# Shaping a minibinder for GlnK

GlnK is a nitrogen regulatory protein from Escherichia coli.

Target sequence: MKLVTVIIKPFKLEDVREALSSIGIQGLTVTEVKGFGRQKGHAELYRGAEYSVNFLPKVKIDVAIADDQLDEVIDIVSKAAYTGKIGDGKIFVAELQRVIRIRTGEADEAAL

The site centres on GlnK's stretch from G41 to P57, together with helical residues P10 and F11 and the loop from T83 to I86. The binder is an 87-residue miniprotein.

Starting sequence: MTEAQRQILDVMDELVKETGLSYMVYLEFDEKLKKYSATLYEFLVDPKGKGPVSILRAQELAIDGQSYFDTEEDVLEAMKQYIEENR

A model of the two together, with the target as the first chain:
């Protein structure tokens, strides 16, 4: 079992959600996050209330999947999040030891 | 800071006055294409700095489906068009 964490541009969230849905992955968690990564050839133009502009808004998606889905998930998420511009993000993959559905007590792949 | 960037900031100042929200334009230059691109962010920021910052909108700027621009002035025009269409 894998935990796939995707950090992407906010305007790519729906594209990634739709891509995951197209292969039957419905359950995901979305978190609004801030990324630090100033690269050459950009300017951050800001107006409004006091705010640290050193961090760029991103979206983090977490999804738990079966091992045999990993290659397909990486492929469709990469394509869906792609702009070719700096800051398209990253996909992180971690091994899951256990998954428990709280309501039913279903374990591991039965809880996915 | 370029004159186009100053004008982008001036447009953002008007947005702040109209909405009371905070704005960022993340302006990029692609060295391979020799073109600019930009994303407009709209934020809800607690003036007292105590709550989370919420992204209300994040929009890749485009004119007629084109999101790469030859100049920063073209980015400014795309921003103005987007704002007018979404008032």
């Amino acid at each position: 079992m894998k935990l796939v964490t995707v950090i992407i541009k906010p305007f790519k969230l729906e594209d990634v959600r739709e891509a995951l849905s197209s292969i039957g992955i419905q359950g995901l968690t979305v978190t609004e996050v801030k990324g630090f990564g100033r690269q050459k050839g950009h300017a951050e133009l800001y107006r409004g209330a006091e705010y640290s502009v050193n961090f760029l808004p991103k979206v983090k998606i977490d999804v738990a999947i079966a091992d045999d889905q990993l290659d397909e998930v990486i492929d469709i998420v990469s394509k869906a999040a792609y702009t070719g511009k700096i800051g398209d993000g990253k996909i992180f993959v971690a091994e899951l030891q256990r998954v428990i559905r709280i309501r039913t007590g279903e374990a591991d792949e039965a809880a996915l | 800071m370029t004159e186009a960037q100053r004008q982008i900031l001036d447009v953002m100042d008007e947005l702040v006055k109209e909405t009371g929200l905070s704005y960022m334009v993340y302006l990029e230059f692609d060295e391979k294409l020799k073109k600019y691109s930009a994303t407009l962010y709209e934020f809800l920021v607690d003036p007292k700095g105590k709550g989370p910052v919420s992204i209300l909108r994040a929009q890749e700027l485009a004119i007629d489906g084109q999101s790469y621009f030859d100049t920063e002035e073209d980015v400014l025009e795309a921003m103005k068009q987007y704002i007018e269409e979404n008032r």

All structures and binding effects here are computed, not measured. Each design is compared with the reference, the best sequence so far. Target residues are labelled as such, and all others are the binder's.

## Design 1: Y to L at position 26, E to H at 28, F to S at 29

The starting binder has no reliable placement on GlnK, so Y26, E28 and F29, in its first strand, have no assignable contacts. Changing them to L, H and S appears to have no effect on predicted binding. The placement stays uncertain, and the start remains the reference.

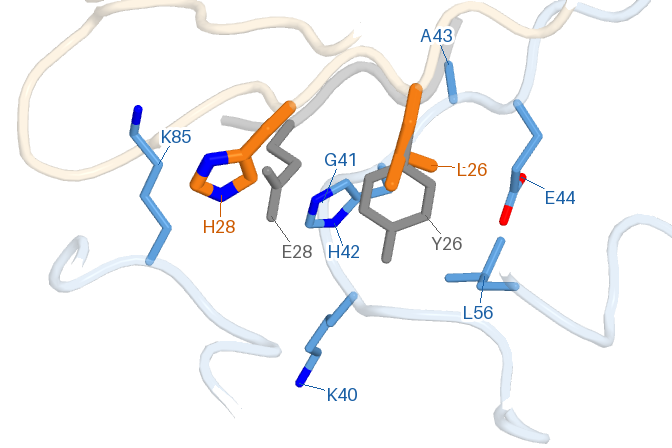
Y to L at position 26 and E to H at 28, with old side chains gray, new ones orange, and target residues, including H42, E44 and L56, blue. Only one of the repeated predictions is pictured each time, with dashes for its possible hydrogen bonds; the text goes by what most predictions agree on, which may be fewer bonds.

## Design 2: M to L at position 12

L replaces M12, a first-helix residue whose contacts are likewise unknown. This variant's predicted engagement with the target likely remains steady. L12 rests against target R47, but the reference stands.

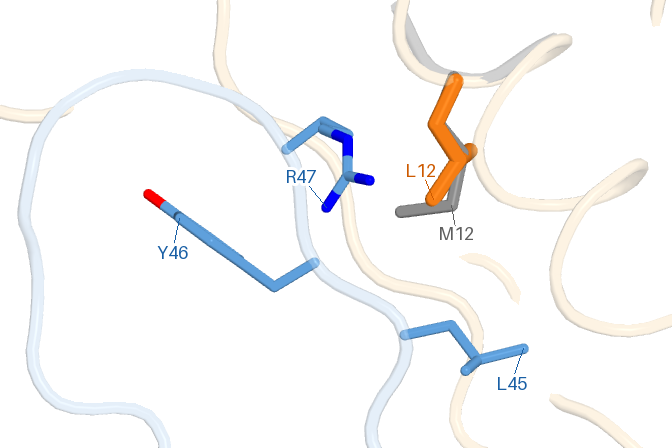
M to L at position 12, beside target L45, Y46 and R47.

## Design 3: I to L at position 55

I55, in the third strand, also has no defined partners. With L in its place, the target is predicted to be engaged far better than by the reference. L55 nestles against target P10 and P57. Leucine branches farther from the backbone than isoleucine, which may fit these nonpolar rings better. This design becomes the reference.

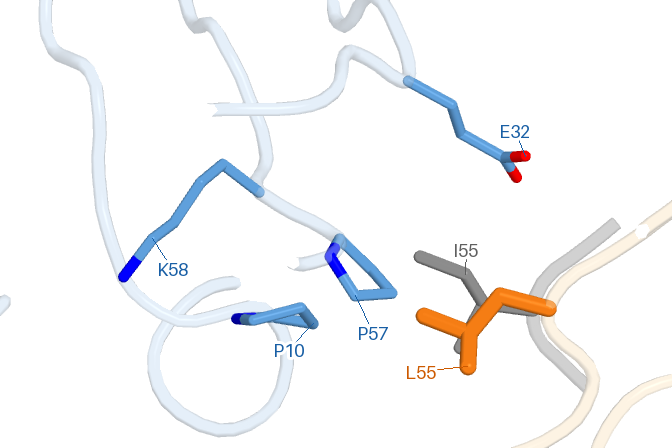
I to L at position 55, near target P10 and P57.

## Design 4: M to L at position 12, S to A at 22

M12 touches target L45, Y46 and R47. S22, in the first strand, lies against target Y46 and hydrogen bonds to it and to the backbone of target A49. Changing them to L and A appears to improve predicted binding.

L12 keeps only target R47, while A22 meets target Y46 and G48. The serine's hydrogen bonds seem dispensable, though neither change is isolated in this background. Both carry forward.

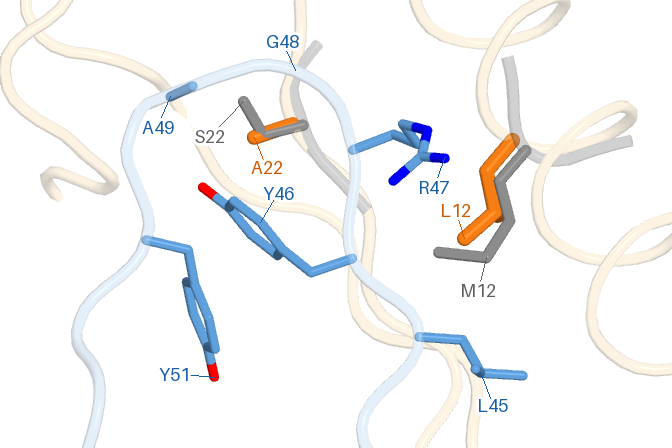
S to A at position 22 and M to L at 12, with target L45 through A49 and Y51.

## Design 5: G to K at position 51

K replaces G51, a loop residue with no lasting target contact. The variant's modelled engagement likely holds level. K51 reaches target Y51 and K50 forms backbone hydrogen bonds with target E50 and Y51, but A22 and F43 leave target Y46. Gains and losses may cancel, and the change is dropped.

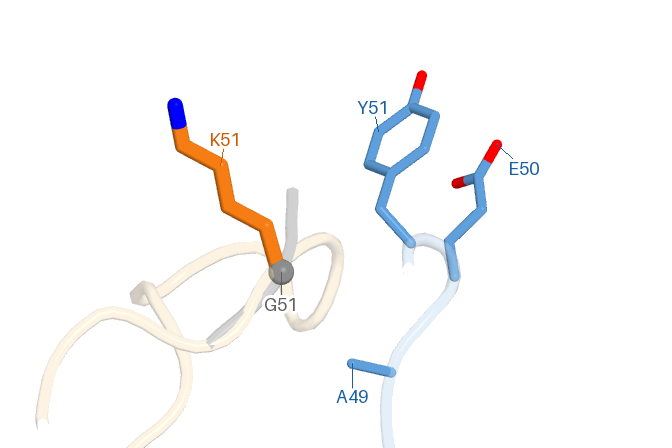
G to K at position 51, beside target A49, E50 and Y51.

## Design 6: Y to F at position 23

Y23, in the first strand, pairs backbone to backbone with target R47. With F in place, the target is expected to be engaged about as well as by the reference, which stays. The hydrogen bond persists, since it does not involve the ring's hydroxyl.

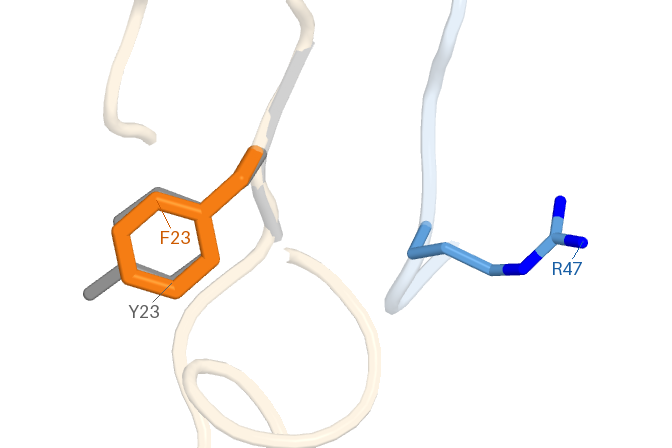
Y to F at position 23, beside target R47.

## Design 7: M to L at position 24, K to R at 50, E to R at 60

First-strand M24 touches target E44, Y46 and Y51, and loop residue K50 grazes target E50. Third-strand E60 contacts target F11 and forms a salt bridge with target K85. Changing them to L, R and R appears to impair predicted binding severely.

L24 meets target E44, L45 and Y46, and R50 meets target Y51. R60 keeps target F11 but loses the bridge. A positive charge near lysine is a plausible cause, although the other changes may contribute. None is kept.

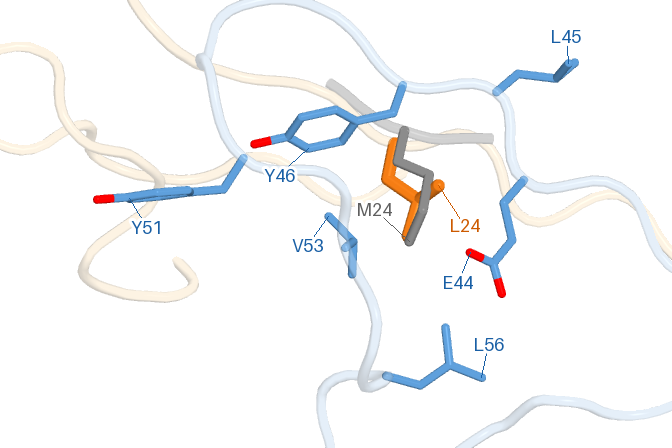
M to L at position 24, among target E44, L45, Y46 and Y51.

## Design 8: L to N at position 21, Y to F at 23, L to F at 40

Loop residue L21 brushes target G48, Y23 pairs with target R47, and second-strand L40 has no persistent target partner. With N, F and F at these positions, the variant's predicted engagement likely intensifies. Their contacts stay the same and do not explain the gain. All three changes enter the reference.

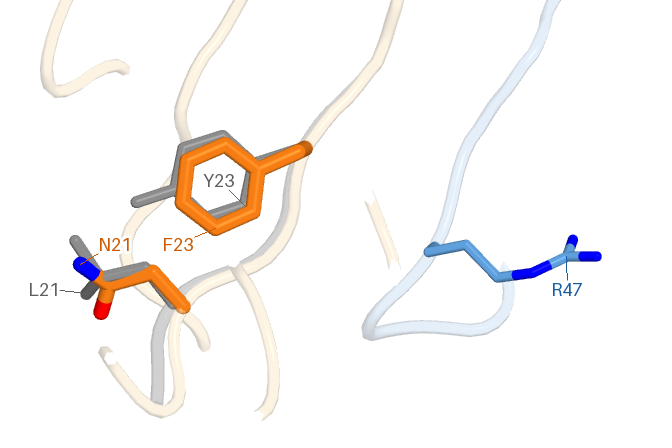
Y to F at position 23 and L to N at 21, with target R47.

## Design 9: A to F at position 22, F to Y at 43

A22 sits against target G48, and second-strand F43 against target P57. With F and Y in their places, the target is predicted to be engaged less well than by the reference. F22 spreads across target Y46 through A49 and Y51, and Y43 keeps target P57, while T39 loses target F11. The bulk at 22 may shift the binder, so more contact need not mean a better fit. Both changes are dropped.

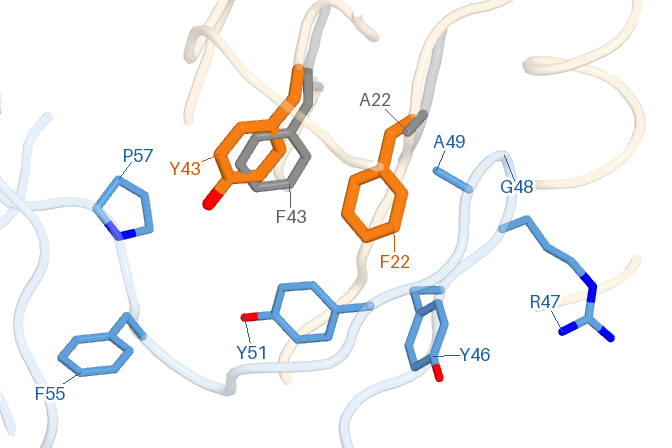
A to F at position 22 and F to Y at 43, near target Y46, G48, Y51 and P57.

## Design 10: V to F at position 25, Y to K at 26, Y to W at 41

V25 pairs with the backbone of target L45, Y26 lies against target H42, E44 and L56, and second-strand Y41 touches target P57. Substituting F, K and W appears to weaken predicted binding greatly. The binder no longer has a dependable placement, so the loss cannot be traced to one contact. The reference stands.

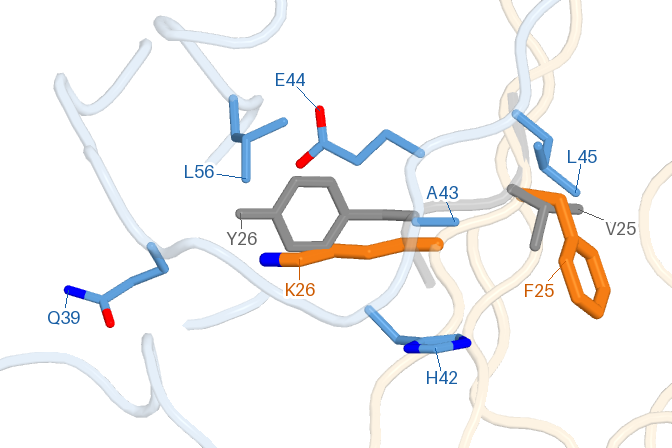
Y to K at position 26 and V to F at 25, near target H42, E44, L45 and L56.

## Design 11: F to Y at position 23

F23, backbone-bonded to target R47, returns to Y. The variant's computed engagement likely remains steady, and F23 stays in the reference. The bond survives with either ring, suggesting that design 8 owes its gain to position 21, position 40 or both.

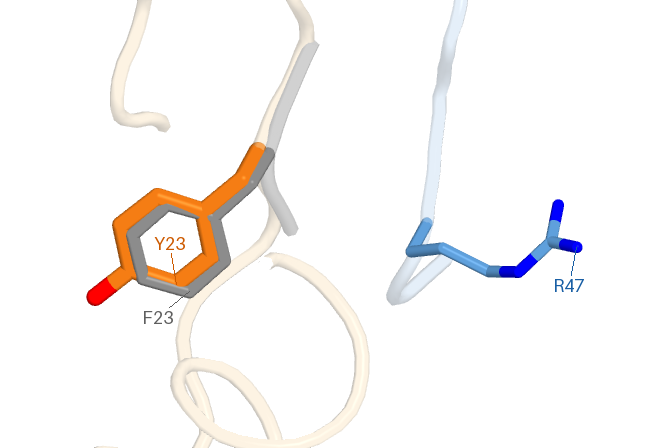
F to Y at position 23, beside target R47.

## Design 12: M to I at position 24, Y to S at 26, L to H at 27

M24 touches target E44, Y46 and V53, and Y26 touches target H42, E44 and L56. L27 rests on target A43 and pairs with its backbone. With I, S and H in place, the target is expected to be engaged far worse than by the reference.

I24 trades target V53 for Y51. S26 hydrogen bonds to target H42 and E44 and still touches target L56. H27 keeps its backbone bond but leans on target L45. The new polar bonds may not repay the lost packing, though the changes cannot be separated. None is kept.

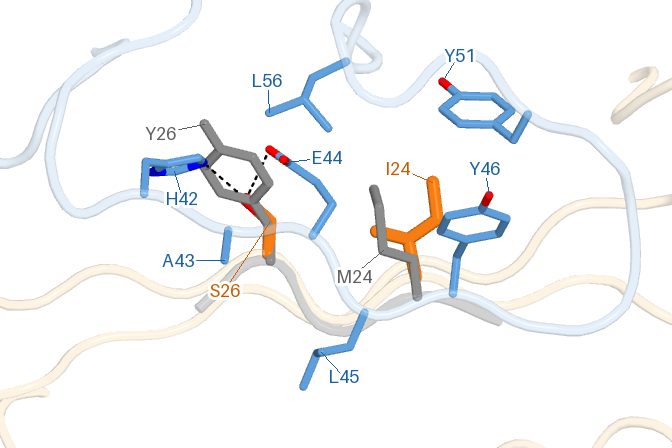
Y to S at position 26 and M to I at 24, among target H42, E44, Y46, Y51 and L56.

## Design 13: Y to L at position 26, S to K at 67

Y26 covers target H42, E44 and L56, while loop residue S67 hydrogen bonds to target K85. Changing them to L and K appears to impair modelled binding. L26 misses target L56, K67 finds no stable partner, and F29 loses its backbone bond to target G41. Shorter reach at 26 or repulsion between the lysines could be responsible. Both changes are set aside.

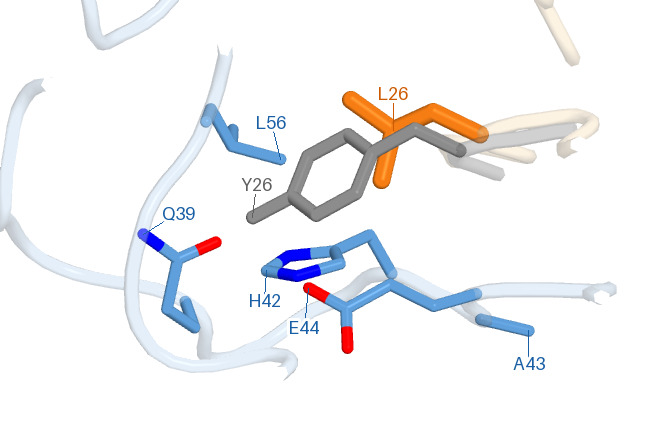
Y to L at position 26, near target H42, E44 and L56.

## Design 14: Q to V at position 5, D to E at 13

In the first helix, Q5 touches target L45, and D13 lies against target R47 in a salt bridge. With V and E there, the variant's predicted engagement likely stays level. The same contacts persist, presumably because valine suits a nonpolar neighbour and glutamate preserves the charge. The reference is unchanged.

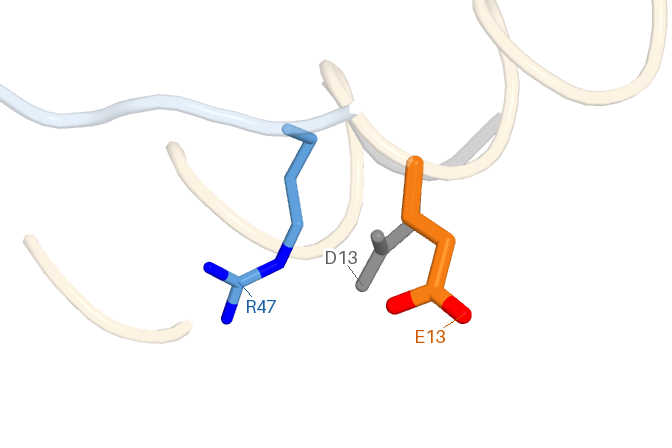
D to E at position 13, beside target R47.

## Design 15: L to V at position 12, A to Y at 22, Y to K at 41

L12, A22 and Y41 touch target R47, G48 and P57, respectively. With V, Y and K in place, the target is predicted to be engaged much more poorly than by the reference. No trustworthy arrangement emerges, so crowding at 22 or lost packing at 12 and 41 are only possibilities. The changes are dropped.

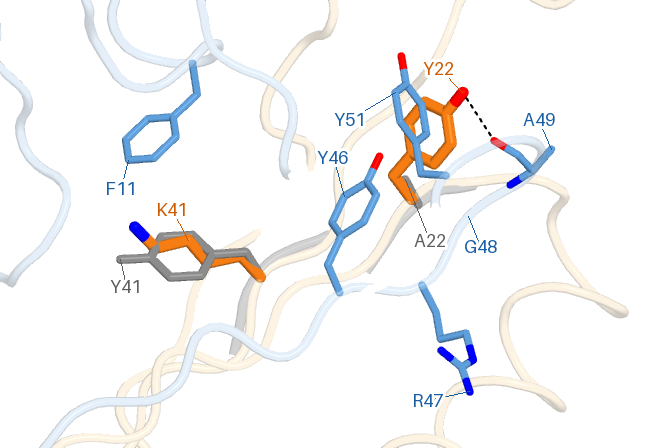
A to Y at position 22 and Y to K at 41, with the old binder laid onto the new pose near target F11, Y46, G48 and Y51.

## Design 16: Y to N at position 26

Y26, whose partners are target H42, E44 and L56, changes alone. N at this position appears to impair predicted binding. Of those partners it keeps only target L56, and F29 loses its backbone bond to target G41. The ring probably both covers this patch and steadies the neighbouring strand pairing. Y26 stays.

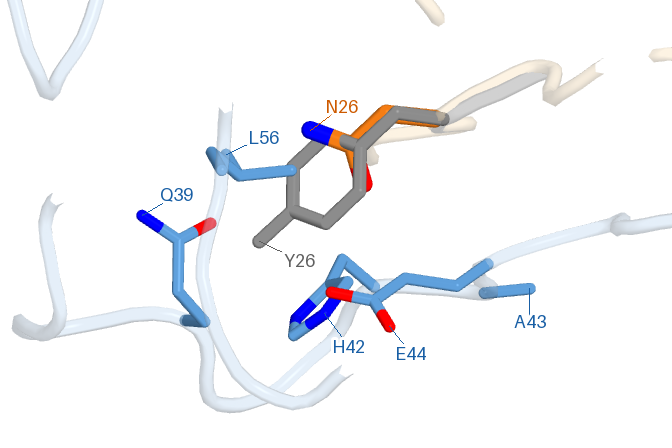
Y to N at position 26, near target H42, E44 and L56.

## Design 17: F to Y at position 23, G to K at 51

Y replaces F23, the backbone partner of target R47, and K replaces G51, which has no regular target contact. The variant's expected engagement likely remains steady. Y23 keeps the bond and K51 touches target Y51, a loop contact that seems to add little. Neither change carries forward.

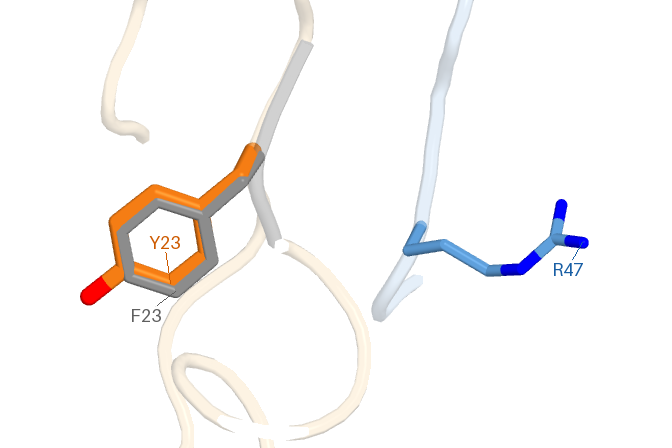
F to Y at position 23, with target R47.

## Design 18: I to M at position 8, M to F at 24, V to T at 25

First-helix I8 touches target L45, whose backbone pairs with V25, and M24 meets target E44, Y46 and V53. With M8, F24 and T25 in place, the target is predicted to be engaged slightly worse than by the reference.

M8 and T25 preserve the old contacts, and F24 reaches target E44, L45, Y46, Y51 and L56. However, Y26 loses target H42 and F29 loses its bond to target G41, perhaps because the strand shifts. The reference stands.

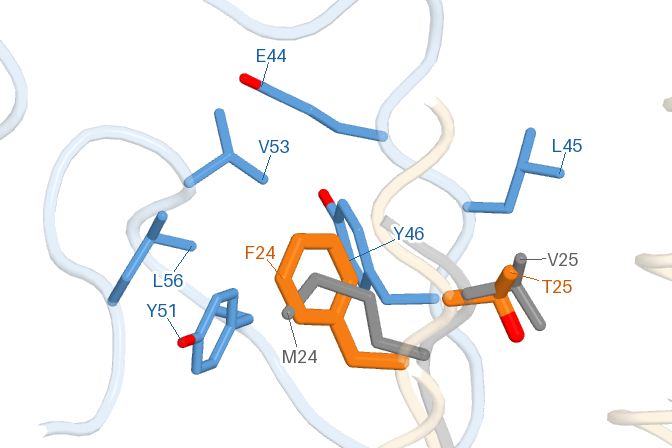
M to F at position 24 and V to T at 25, among target E44, L45, Y46, Y51, V53 and L56.

## The best design and what GlnK wants

Design 8 is the best overall, predicted to bind far better than the start, with moderate confidence in its interface. Its changed residues are L12, N21, A22, F23, F40 and L55.

Final sequence: MTEAQRQILDVLDELVKETGNAFMVYLEFDEKLKKYSATFYEFLVDPKGKGPVSLLRAQELAIDGQSYFDTEEDVLEAMKQYIEENR

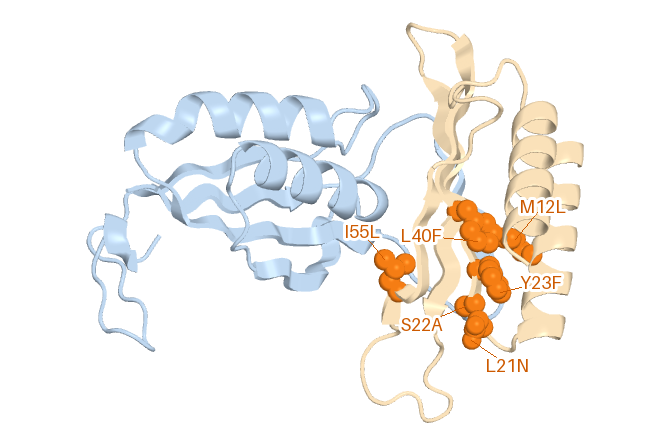
The final complex, with the target pale blue, the binder pale orange and side chains that differ from the start as orange spheres.

The predictions favor a binder strand whose backbone at positions 23, 25, 27 and 29 pairs with target R47, L45, A43 and G41. The clearest side-chain preferences, each tested alone, are leucine at 55 against target P10 and P57, and, once the binder is well placed, tyrosine at 26 across target H42, E44 and L56.

Combined changes more tentatively favor a small residue at 22, flexible methionine at 24 and tyrosine at 41 against target P57. The target's positive charges are met by acidic or small polar partners: D or E at 13 for target R47, and E60 and S67 for target K85. Position 23 accepts F or Y, and position 51 accepts G or K.

The predictions argue against removing the ring at 26 and, less certainly, against bulky rings at 22 or positive charges near target K85. Extra contacts seem of little value when they disturb the strand pairing.